Redesigning a nanobody against a Belliella A/B barrel domain

The target is the stress responsive A/B barrel domain from Belliella: MKSRRNFIRKVAFASATATLSGTLVAQSIESQQLYHQVFFWLKPEVNVEEFVIASKMLARCKSVLDFKVGTPADTTKRPVIDDSYSVACLVIFDSVEAHDSYQKDPIHLHFIEDHSAKWTDVKIYDFFV

The starting binder is a 113-residue nanobody: DVQLQASGGGSVQAGGSLRLSCVASQNLSSSYSLGWYRQVPGSQRERVALIKDDIEKYAGSVEGRFTISRDNAKNSIYLQMNNLKPEDSAVYYCRAHNSLSYWGQGTQVTVSS

The predicted pose of the binder on its target:
């Protein structure tokens, strides 16, 4: 069965890595970090710097491990680079449960209530690290 | 690599206080999220307190009783634990995180009724 073989390989792999680097492997085996990458496209009338400052309140949500916010970097243009967004936030969690708690955090809900009219689109990439 | 050395655990009666210390092998810049975690055998490690950019966060079960702090001059992170309860008994670990996580070895806290 595919799911059973995948589970066995995952467990065996984690056990092998645990014996090689006890402290480092132990921190990564059962709870991968979740990186919640958010891109905002703001309306033309919105001040980008003010939006960046306002977004920093999200770092105060209880379950957040770390928070970073920025704007498009002026790296050399390439067709695969999408620099059309206005603001990028990266919110780091220790688990999916921590991410789900963040979504319900009153600070997060307040941010959405106060600021959601400022953007025309949002794109999110959630990935494990 | 950052190495972390935790200390200050011990046995105490319920209602007592302990102060945990964690000394880092190098300067902990403002880019680090610094925290204290605890684990009871058979359970997942739980975050107790976190500090970054002077924003302090606490688990609901310890809020008002525990205080995280740091002393950059001493490369140290502290957890002041007041009004301790038997359910606070655990191994306590300090953590420093920037792009990688670094963990202390843990210090045992035992709270008796």

The site includes the target's helix residues A59 and R60, a loop from C61 to V64, and a strand from L65 to K68. Target strand residues Q33, Y35 and I92 and loop residue D94 complete it. Numbering runs sequentially along each chain, without an antibody scheme.

Every structure and binding effect here is computed, not measured. Each candidate makes substitutions in the template, the best binder so far.

The first candidate combines K52R and K57Y in CDR2 with R95N in CDR3. K52 forms a salt bridge with target D66, K57 hydrogen-bonds to the target backbone at A59, C61 and V64, and R95 pairs with target D94. The prediction flags a loss of affinity. No reliable bound arrangement emerges, and lost polar contacts may be why, though no single substitution can be blamed.

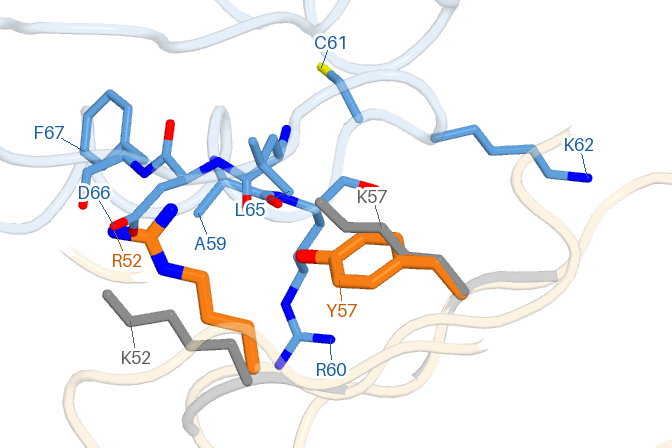
K57Y and K52R overlaid on the template's pose near target A59 to K62 and D66, with old side chains gray, new ones orange and target residues blue. Dashes in these pictures mark polar contacts in a single prediction; the text follows the consensus of the predictions, so the two can differ.

R95Y replaces the arginine that lies against target L65 and pairs with D94. Predicted affinity goes sharply down. The binder cannot be placed with confidence, plausibly because tyrosine offers the aspartate no positive charge.

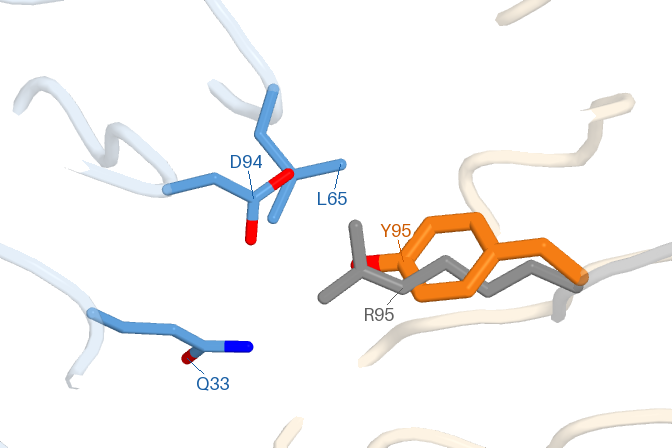
R95Y overlaid on the template's pose, with target Q33, L65 and D94.

Next come S33D, I55F and H97T, one in each CDR. S33 hydrogen-bonds to the backbone of target L65, H97 rests on that leucine, and I55 touches target R60. Together they make modelled binding much weaker. The pose is uncertain; burying a charge beside the leucine could be costly, but the effects cannot be separated.

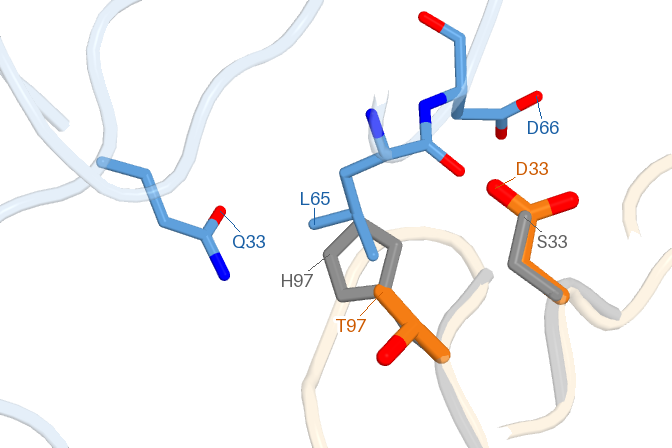
H97T and S33D overlaid on the template's pose, with target Q33, L65 and D66.

H97M changes only the CDR3 histidine resting on target L65. It is predicted to strengthen binding and becomes the template. Methionine keeps that contact and reaches target Q33, so a flexible, nonpolar chain seems to suit this patch. The binder shifts, bringing I55 against target A59, while its framework loses the links from Y37, R47 and E63 to target D94, V64 and K62, respectively.

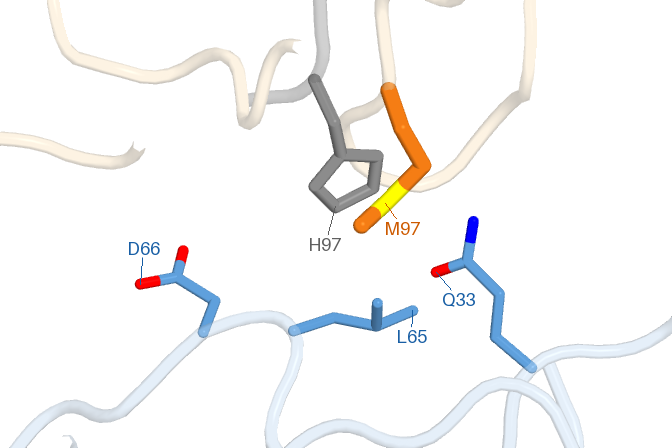
H97M beside target Q33, L65 and D66.

The next candidate carries L50Y in CDR2, plus M97F and S99G in CDR3. L50 touches target L65, M97 touches target Q33 and L65, and S99 only grazes target Q33, Y35 and V129. What the trio does is boost predicted binding greatly, and all three enter the template.

Y50 adds a hydrogen bond to the backbone of target L65, F97 spreads across target Q33, L65, D66 and I92, and G99 just brushes target Y35. In the shifted pose, binder D54 and E63 form salt bridges with target R60 and K62, and R95 settles against target L65, while K52 stops packing against target D66. The broad phenyl ring is a plausible contributor, though this candidate alone cannot assign credit.

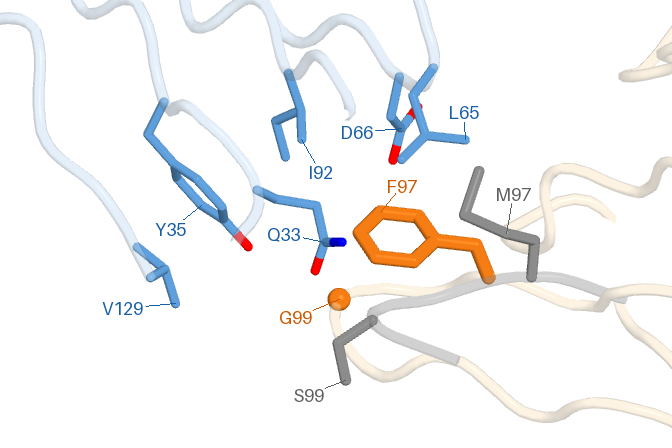
M97F and S99G with target Q33, Y35, L65, D66, I92 and V129.

G99I puts a branched side chain on the glycine that skims target Y35. The predicted consequence is greatly weakened binding. No dependable pose results, perhaps because CDR3 needs a small residue here to fit or bend.

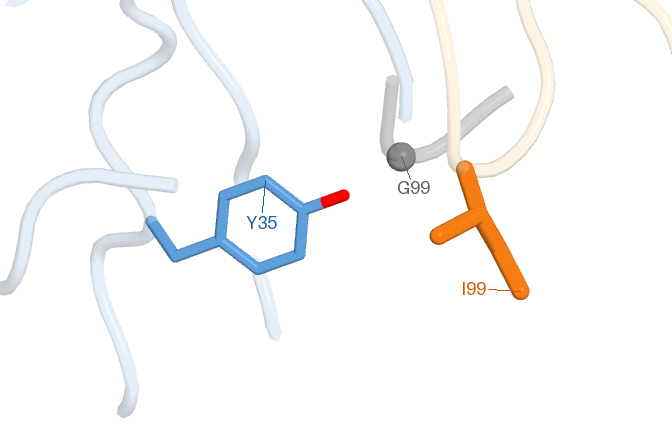
G99I beside target Y35.

S30D, S33F and Y50L arrive together. S30, in CDR1, has no steady target contact, while S33 and Y50 both touch target L65 and hydrogen-bond to its backbone. This set is flagged for a large predicted loss of affinity. The complex is left unresolved. Both hydrogen-bonding hydroxyls are gone, but any of the substitutions could be responsible.

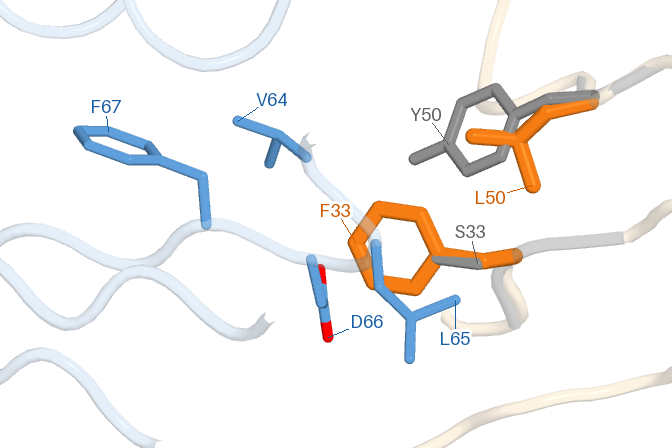
S33F and Y50L overlaid on the template's pose, with target V64 to F67.

S30D alone tests that noncontacting serine. Computed affinity drops steeply, again without a trustworthy pose. The contacts do not explain it. Since S30D could account for the previous result by itself, that candidate says little about S33F or Y50L.

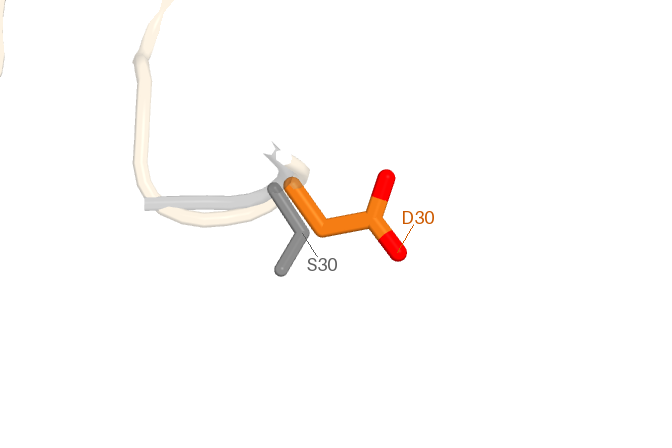
S30D overlaid on the template's pose, with no target residue close enough to draw.

F97L replaces the ring covering target Q33, L65, D66 and I92. It makes predicted binding far weaker. Of those residues, leucine reaches only L65. The binder moves, gaining contacts from K52 to target D66 and from the G99 backbone to target Y35, but losing those from E63 to target K62 and R95 to target L65. Being nonpolar is apparently not enough, and the ring's reach seems to matter.

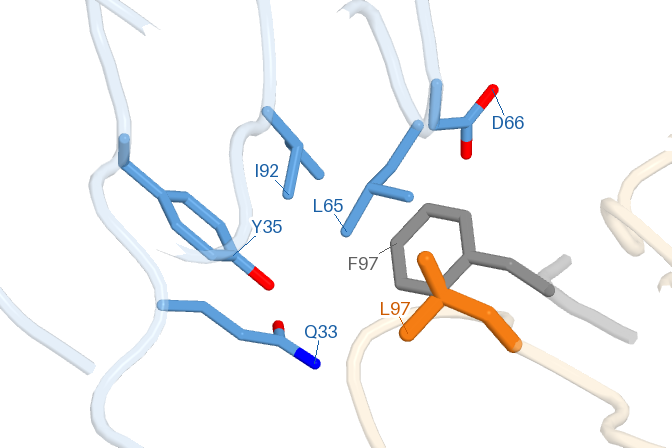
F97L with target Q33, Y35, L65, D66 and I92.

D53E lengthens an acidic CDR2 residue that has no lasting contact with the target. The calculation predicts stronger binding, and E53 joins the template. Glutamate makes no lasting contact either, so the interface offers no explanation.

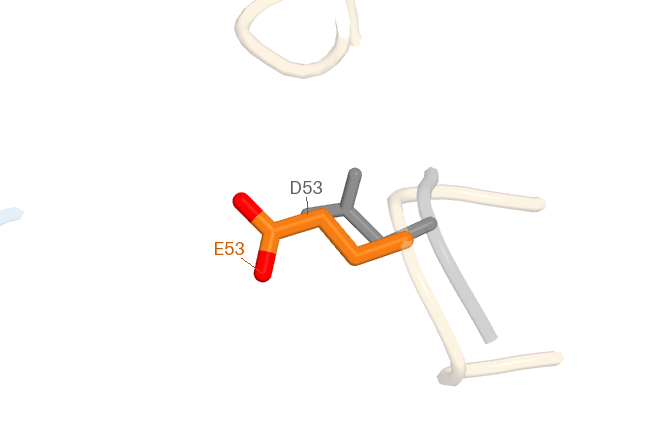
D53E, with no target residue close enough to draw.

Y50V shrinks the tyrosine that lies against target L65 and hydrogen-bonds to its backbone. What this does is cut modelled binding substantially. Valine makes no steady target contact, probably because it is too short. Binder K52 gains packing against target D66, but I55 leaves target A59, and Y58 loses its backbone hydrogen bond to target K62.

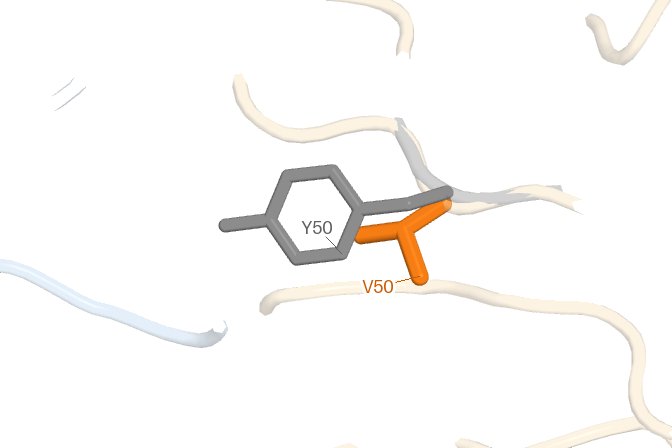
Y50V with the template overlaid on the new pose and no target residue close enough to draw.

K57D reverses the charge of the lysine that rests on target R60 and K62 and bonds to the backbone at A59, C61 and V64. The expected consequence is much weaker binding. No convincing pose remains. Lysine probably donates its hydrogen bonds to carbonyl oxygens, which a short, negative aspartate cannot do.

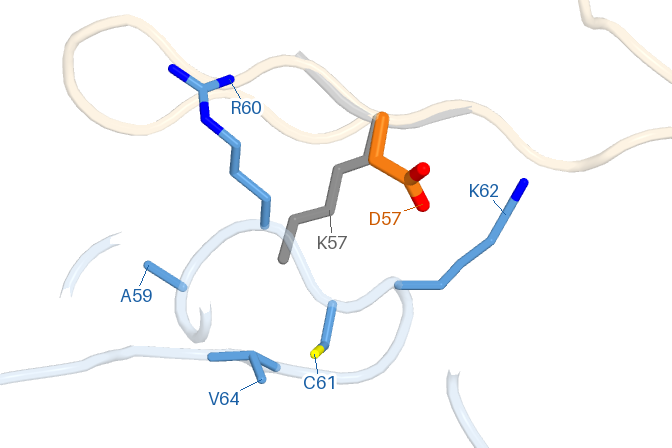
K57D overlaid on the template's pose, with target A59 to K62 and V64.

Y50L, now alone, returns the tyrosine on target L65 to the original leucine. The prediction flags little change in affinity, so the template keeps Y50. Leucine loses the hydrogen bond but preserves the packing, and binder R47 gains a bond to the backbone of target V64. Alongside the valine result, this suggests that reaching L65 matters more than the hydroxyl.

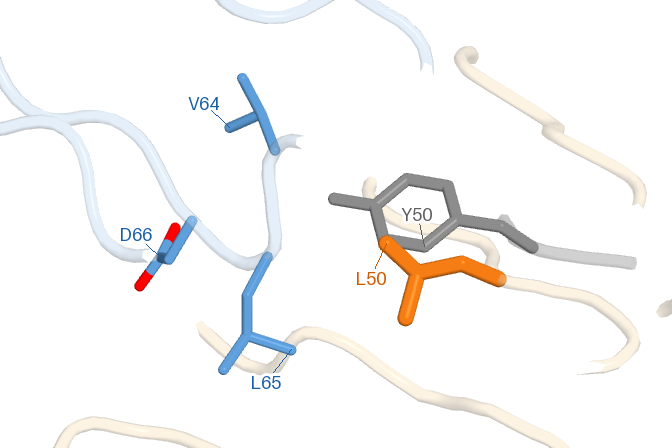
Y50L beside target V64, L65 and D66.

Another candidate combines Y50L with D54E and R95T. Y50 and R95 both touch target L65, while D54 and R95 form salt bridges with target R60 and D94. Predicted affinity falls a long way, and the binder's placement is unclear. Since Y50L alone is tolerated, suspicion falls on the other two. Losing the arginine would fit the R95Y result, but D54E may contribute.

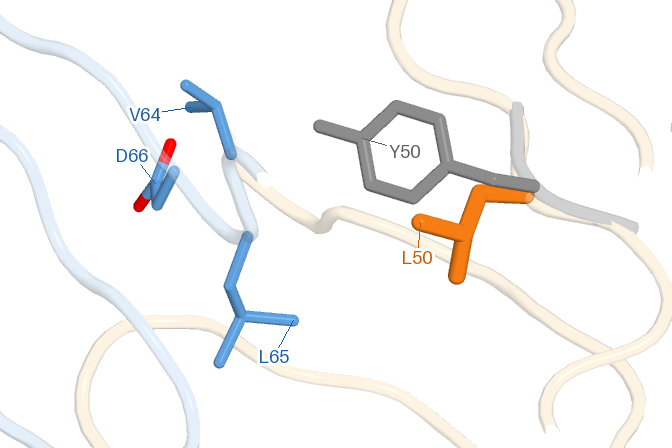
Y50L overlaid on the template's pose, with target V64, L65 and D66.

I55M swaps the CDR2 isoleucine lying against the target helix at A59 and R60. It makes computed binding much weaker. With no reliable structure, one guess is that isoleucine's compact, branched shape fits the helix better than a flexible chain.

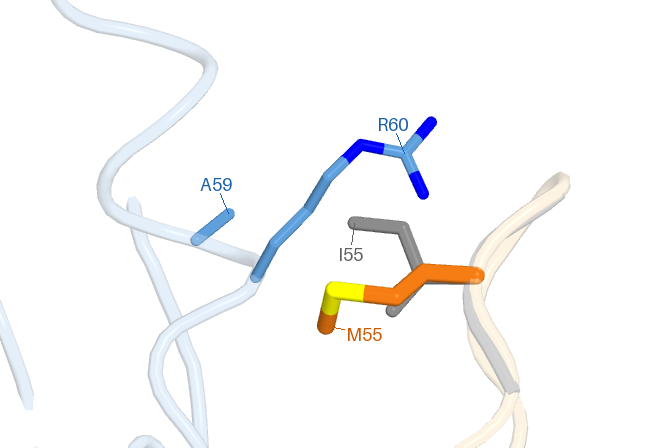
I55M overlaid on the template's pose, with target A59 and R60.

The best design carries L50Y, D53E, H97F and S99G, has a confidently modelled interface, and is predicted to bind far better than the start. Its sequence is: DVQLQASGGGSVQAGGSLRLSCVASQNLSSSYSLGWYRQVPGSQRERVAYIKEDIEKYAGSVEGRFTISRDNAKNSIYLQMNNLKPEDSAVYYCRAFNGLSYWGQGTQVTVSS

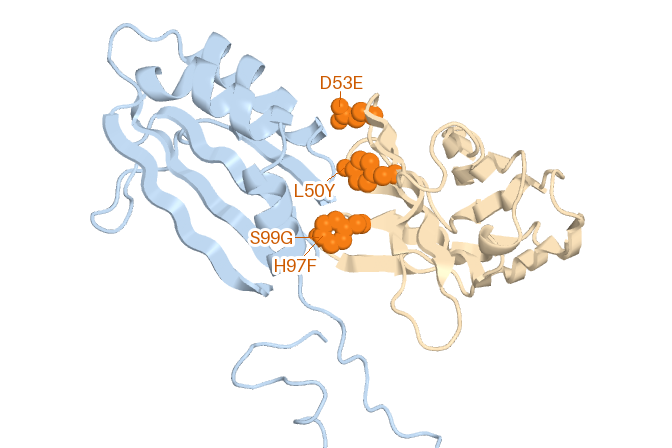
The final complex, with the target pale blue, the binder pale orange and side chains that differ from the start as orange spheres.

The predictions favor a binder that surrounds target L65. That means a broad aromatic ring at binder position 97, extending to target Q33, D66 and I92, and a residue at 50 long enough to make contact, either tyrosine or leucine. Binder S33 also grips this leucine, though it is never changed alone.

Around that center, they favor binder K57 for the target's backbone at A59, C61 and V64, R95 for target D94, and I55 against the helix. Binder K52 and D54 supply further salt bridges of untested individual value, and glutamate is preferred at 53 for no visible reason. The choices to avoid in the binder are valine at 50, methionine at 55, leucine at 97, a bulky residue like isoleucine at 99, aspartate at 30 or 57, and loss of the positive charge at 95.